# Substitutions in a helical minibinder against an HxlR-type protein

The starting design was a 91-residue minibinder with three helices, modelled against an HTH hxlR-type domain-containing protein from Actinomycetes. All structures and outcomes described here were computed, and binding was never measured.

Target sequence: MSATEPLGADCHVRLGADLIRHTWDAVVLTVLRSGPARRGDLIARIGGVSDKVVHQSLERLRAHGLVVRSSPRGRYELTAVGSSFAGGPLLALARWAEEHRDDLHAAGGPA

Starting design: SESEPTTLQEAFDQYEEELAEIVAEGKESGDAAETIERLYRAFQKYMRYLRRQKAKSDVTPVQREILYVLGAIGMIKYILLVAEVEAAAAQ

The predicted pose of the binder on its target:
Amino acid sequence: MSATEPLGADCHVRLGADLIRHTWDAVVLTVLRSGPARRGDLIARIGGVSDKVVHQSLERLRAHGLVVRSSPRGRYELTAVGSSFAGGPLLALARWAEEHRDDLHAAGGPA
Amino acid sequence: SESEPTTLQEAFDQYEEELAEIVAEGKESGDAAETIERLYRAFQKYMRYLRRQKAKSDVTPVQREILYVLGAIGMIKYILLVAEVEAAAAQ
Repeated sequence: MSATEPLGADCHVRLGADLIRHTWDAVVLTVLRSGPARRGDLIARIGGVSDKVVHQSLERLRAHGLVVRSSPRGRYELTAVGSSFAGGPLLALARWAEEHRDDLHAAGGPA
Repeated sequence: SESEPTTLQEAFDQYEEELAEIVAEGKESGDAAETIERLYRAFQKYMRYLRRQKAKSDVTPVQREILYVLGAIGMIKYILLVAEVEAAAAQ
């Protein structure tokens, strides 16, 4: 008697879509793979992103359960799910894109 | 200078804005092949910018990973927009 409830599938698809829609979320996850960091450390390591963007990214990532903060002034760090995603599919995607960046051709090109 | 990005955020924002403009103009013209060619050129310009950032002598390993991620997301956005233009042309 299997449930056909779509709730779990919606959550997983939404996480993937959110990372595409919010590019800086993927960047923040990537920086946090190197270990826990404060918001100021994230801004400094990225080197070209506003405080507002990083703050909003951290709040979204916390809301999705990918990042936690141990205390109000503490460091942000990846959850188990966040670490699995950042070190697995996200890293694989980044490597794939780098390998094939020049292989994509203008659509409408010849066969 | 006034037209060139000075930050990663500006570079990505300019890329997204350029892509959106190309799609809007392509809908008006109805020339899907030209639209897709323009999308490719915008994507290539953005990727060249990221490559120049990765080549800087003071880039850290973390910053290099960040640039790879920005490239991947930028590529996905390009792929999805091409698919949308192609689907509209097939209608």

Helix 3 of the binder formed most of the interface, lying across a largely nonpolar helical surface that included target V27, V31, L93 and A97. Binder L8 and Q9, on helix 1, formed backbone hydrogen bonds with the target loop at G48, while helix 2 ran alongside target residues E98 to A107.

Each design carried one substitution relative to the reference, meaning the best design up to that point. The starting design was the first reference.

## 1. I to R at position 66

Binder I66, on helix 3, rested against target V27, V31 and I46. Its replacement with arginine was predicted to be severely damaging. The complex could not be modelled reliably, so no new contacts could be assigned. A long, charged side chain was probably hard to accommodate among these nonpolar residues.

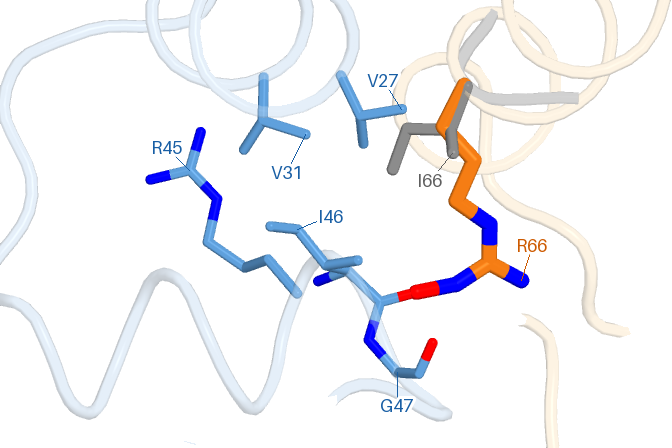
I to R at position 66, with the old side chain in gray, the new one in orange, and target V27, V31, R45, I46 and G47 in blue. Each close-up shows one of several predicted models, with close polar atoms joined by dashes; some don't hold up in repeat predictions, and the text doesn't count them.

## 2. Q to W at position 63

Tryptophan replaced binder Q63, a helix 3 residue that only grazed target R45 and I46. The substitution was expected to reduce affinity. W63 made the same marginal contacts, and a new salt bridge between binder R51 and target D102 did not compensate. The large ring may have added bulk without finding useful packing.

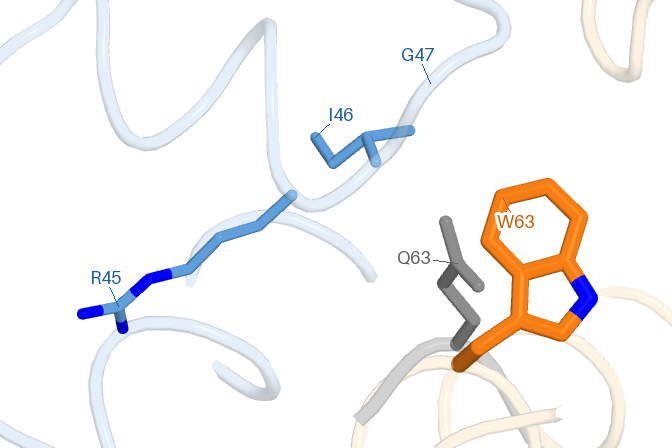
Q to W at position 63, beside target R45, I46 and G47.

## 3. A to V at position 72

Binder A72, which sat on helix 3 against target L93 and A94, was changed to valine. This was predicted to be deleterious. V72 touched target A97 instead, and binder Y40 and F43 lost their contacts with target L104. The branched side chain may have been too large for this close approach, shifting the neighbouring interface.

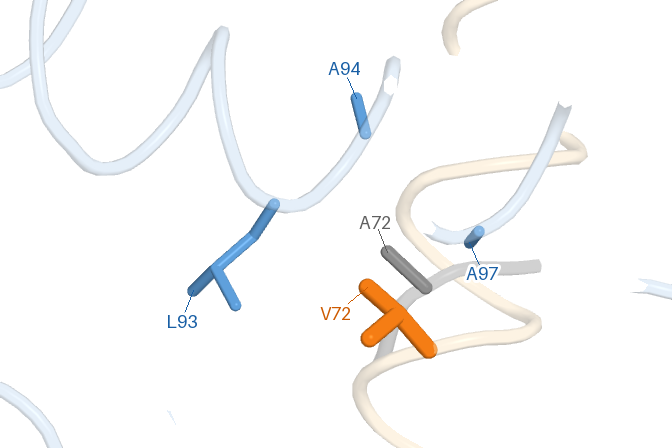
A to V at position 72, with target L93, A94 and A97.

## 4. Y to Q at position 78

Further along helix 3, binder Y78 leaned on target L104. Glutamine in its place was predicted to be tolerated, and the reference was unchanged. Q78 had no persistent partner, and binder F43 also parted from target L104, suggesting that neither aromatic contact contributed much.

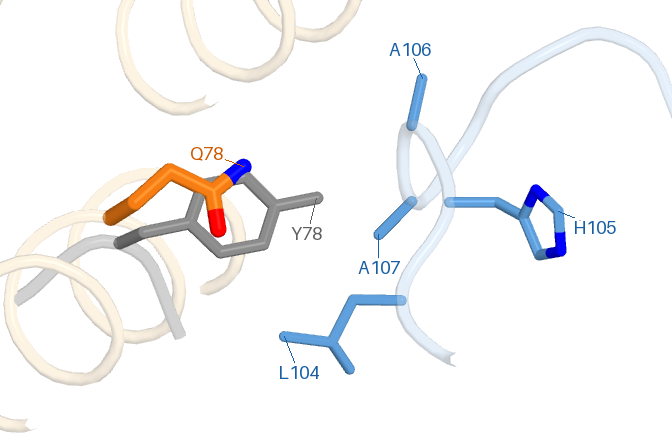
Y to Q at position 78, near target L104, H105, A106 and A107.

## 5. E to S at position 86

Serine replaced binder E86, which lay near the end of helix 3 without consistently touching the target. The predicted effect was neutral, and the substitution was not retained. S86 was equally detached, so its smaller size and lack of charge probably had little bearing on the interface.

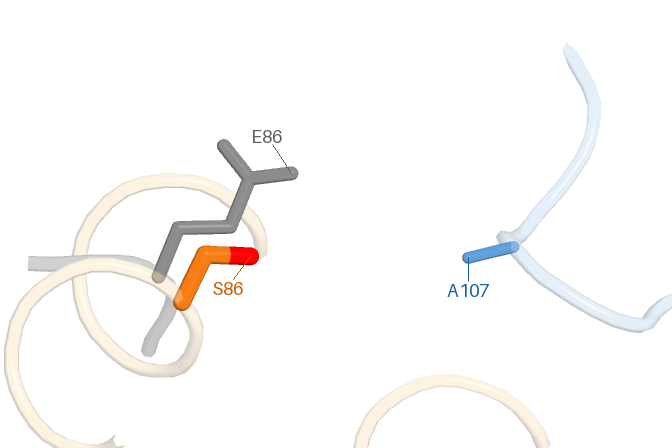
E to S at position 86, shown with target A107.

## 6. Y to L at position 78

Binder Y78, still against target L104 in the reference, was next changed to leucine. Affinity was expected to remain about the same, and tyrosine was kept. L78 made no lasting target contact, and binder Y40 lost its hydrogen bond to the backbone of target L104. Both interactions appeared dispensable.

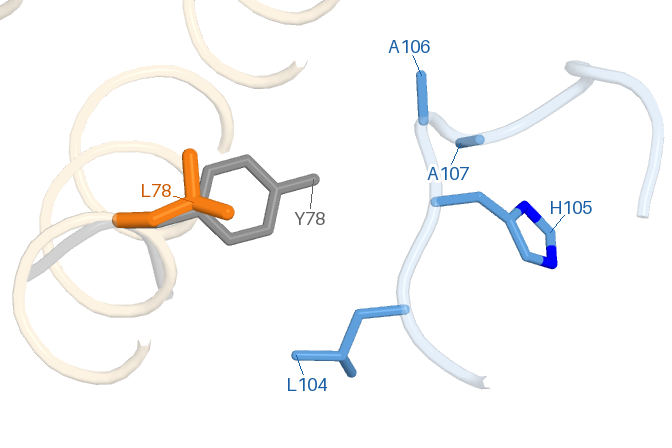
Y to L at position 78, alongside target L104, H105, A106 and A107.

## 7. R to I at position 51

Isoleucine replaced binder R51, a helix 2 residue whose positive charge lay close to that of target R101. The substitution was predicted to be neutral and was not carried forward. I51 settled against target R101, removing the like-charge pairing. Any repulsion may already have been weak, as is common between flexible side chains exposed to water.

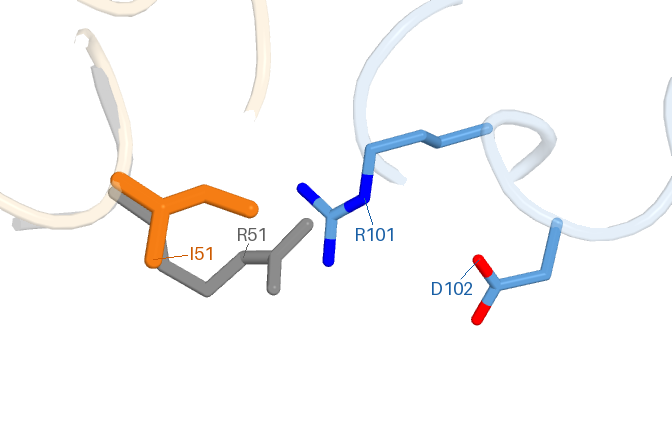
R to I at position 51, with target R101 and D102.

## 8. Y to W at position 40

Binder Y40, on helix 2, lay along target L104, H105 and A106 and hydrogen-bonded to the L104 backbone. Tryptophan here was predicted to be tolerated, leaving the reference in place. W40 contacted target L104 and H105 and hydrogen-bonded to H105, while binder F43 lost touch with L104. The old and new interactions seemed to be of similar value.

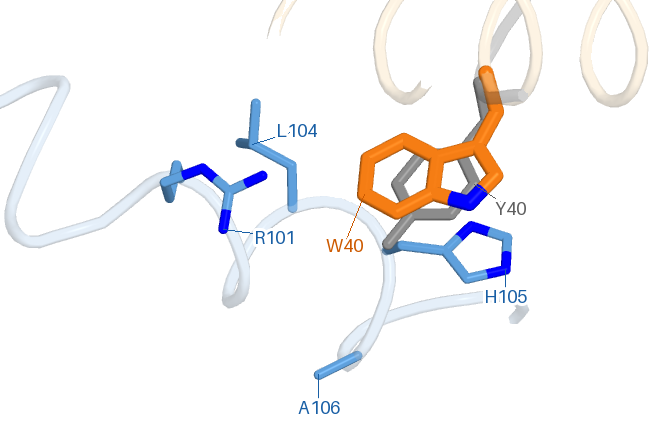
Y to W at position 40, among target R101, L104, H105 and A106.

## 9. I to V at position 66

Binder I66, in contact with target V27, V31 and I46, was shortened by one carbon to valine. This was expected to enhance affinity, and the design became the reference. V66 kept only the contact with target V27, so added packing did not explain the gain. A smaller nonpolar side chain may have let helix 3 seat more comfortably, which would also fit the poor result with arginine.

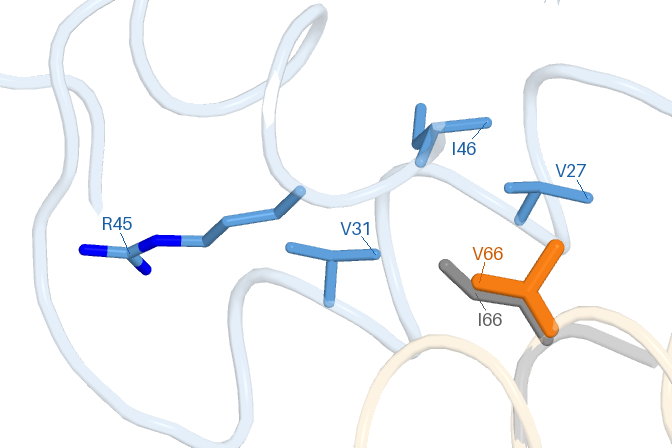
I to V at position 66, with target V27, V31, R45 and I46.

## 10. Y to S at position 40

In the V66 reference, binder Y40 still touched target L104, H105 and A106 and hydrogen-bonded to the L104 backbone. Substitution with serine was predicted to be neutral and was not adopted. S40 made no stable contact with the target. Together with the tryptophan result, this suggested that position 40 contributed little despite its contacts.

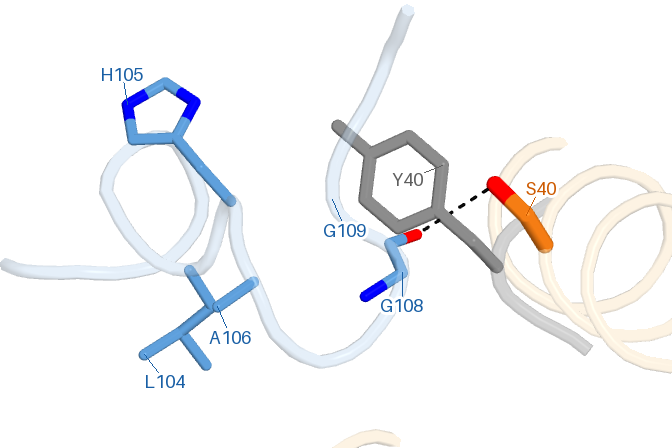
Y to S at position 40, near target L104, H105, A106, G108 and G109.

## 11. T to N at position 7

Asparagine replaced binder T7, which met target G48 from the loop preceding helix 1. It was predicted to be tolerated, and the reference stood. N7 preserved that contact, while binder K54 came near the like charge of target R101. Either small polar residue apparently suited this loop position.

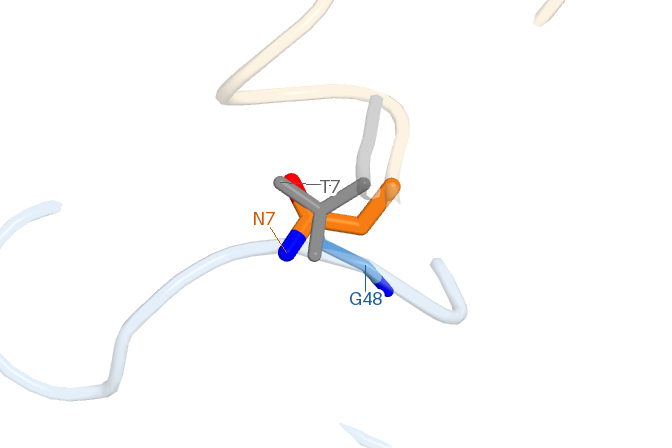
T to N at position 7, next to target G48.

## 12. Q to H at position 63

Binder Q63, now brushing target A44, R45, I46 and G47, was changed to histidine. The substitution was predicted to be damaging, even though H63 formed a hydrogen bond to the backbone of target I46. The contacts did not account for this. Since tryptophan also fared worse, rigid rings may have fitted here less well than flexible glutamine.

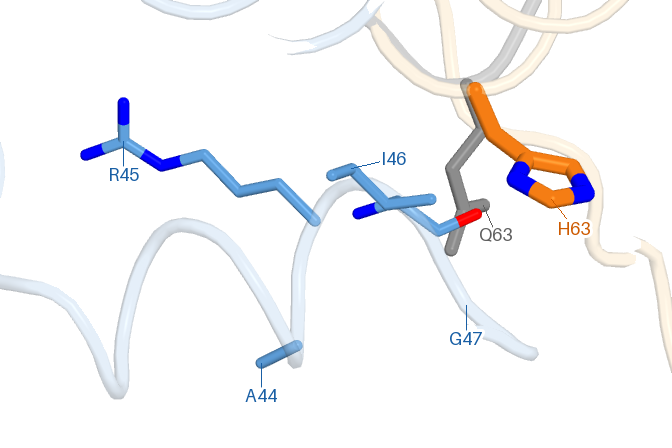
Q to H at position 63, beside target A44, R45, I46 and G47.

## 13. V to T at position 69

Threonine replaced binder V69, which lay on helix 3 against target A26, V27 and T30. This was predicted to be advantageous, and T69 joined V66 in the reference. T69 stayed against target A26 and V27 and hydrogen-bonded to T30, while binder I73 gained contact with target A26. Threonine probably helped by preserving the shape of valine while offering a partner to the target hydroxyl.

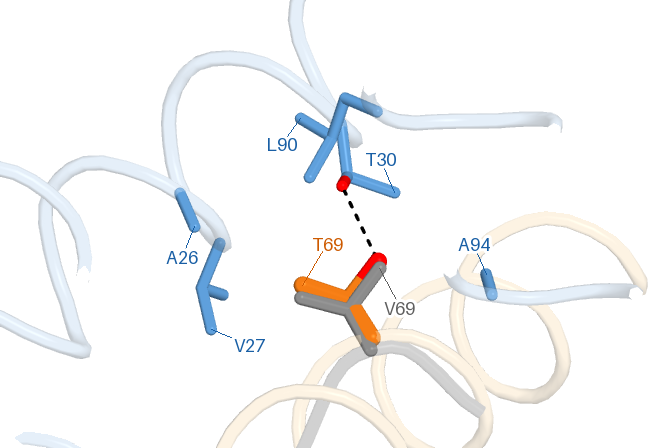
V to T at position 69, with target A26, V27, T30, L90 and A94.

## 14. Y to F at position 78

In this reference, binder Y78 made only glancing contact with target L104, H105 and A106. Phenylalanine, which lacks the tyrosine hydroxyl, was expected to leave affinity essentially unchanged and was not retained. F78 rested on target L104, but the glutamine and leucine designs had already suggested that this contact mattered little.

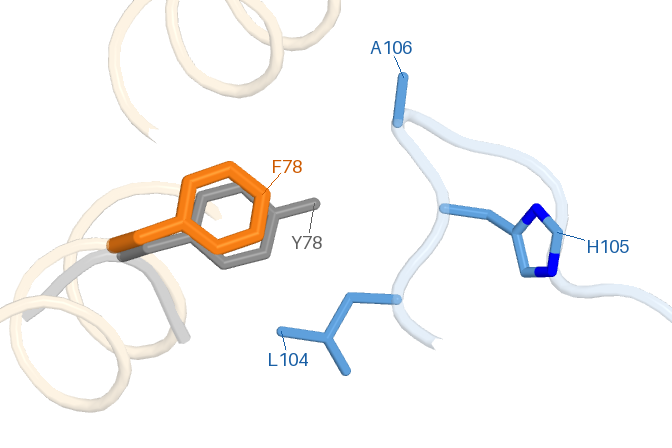
Y to F at position 78, near target L104, H105 and A106.

## 15. A to Y at position 72

Tyrosine was substituted for binder A72, whose methyl group still met target L93 and A94. This was expected to reduce affinity, and alanine was kept. Y72 reached target A97 as well as L93 and A94, but binder I76 lost its contact with L93. As with valine, extra volume seemed to disturb the surrounding packing.

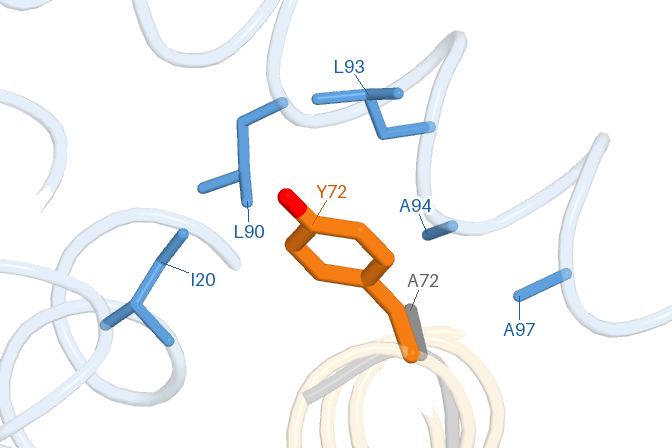
A to Y at position 72, among target I20, L90, L93, A94 and A97.

## 16. F to D at position 12

Binder F12, on helix 1, touched target T23 and was changed to aspartate. The substitution was predicted to be beneficial and was carried forward. D12 lay against target T23 and W24 and hydrogen-bonded to both. Binder Q9 gained contact with target V53, and binder K77 moved its hydrogen bond from the backbone of target I20 to T23. The carboxylate likely satisfied hydroxyl and indole donors that a phenyl ring could not.

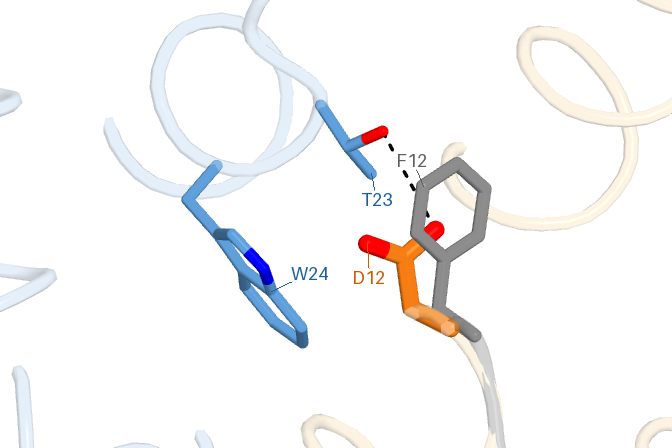
F to D at position 12, with target T23 and W24.

## The final design and what the target favors

The best design combined I to V at position 66, V to T at position 69 and F to D at position 12. Together they were expected to enhance affinity greatly over the starting design, and the interface was predicted with confidence.

Final design: SESEPTTLQEADDQYEEELAEIVAEGKESGDAAETIERLYRAFQKYMRYLRRQKAKSDVTPVQREVLYTLGAIGMIKYILLVAEVEAAAAQ

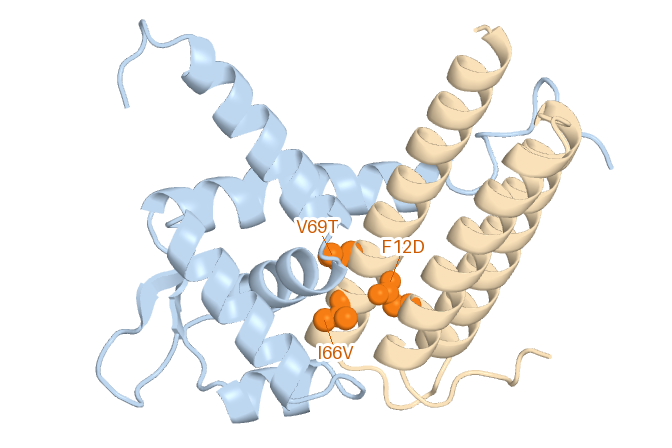
The final complex, with the target in pale blue, the binder in pale orange and the side chains that differ from the start as orange spheres.

The predictions favored a mostly nonpolar face on helix 3. Binder V62, V66, L70 and I73 covered target T23, W24, A26, V27, V31 and I46, while binder A72, M75, I76 and I79 followed the target from L93 to L104. Binder L8 and Q9 held target G48 through backbone hydrogen bonds, and salt bridges joined binder E65 to target R33 and R95, and binder K54 to target E98. Of these binder positions only 66 and 72 were varied, so the roles of the others were inferred from the modelled structure.

The preferred side chains were compact: valine at position 66, alanine at 72, threonine at 69 to pair with target T30, and aspartate at 12 to accept hydrogen bonds from target T23 and W24. Binder positions 7, 40, 51, 78 and 86 were largely indifferent to the substitutions tried. The predictions disfavored larger residues at position 72, rings in place of glutamine at 63 and, most strongly, the long, charged arginine at 66.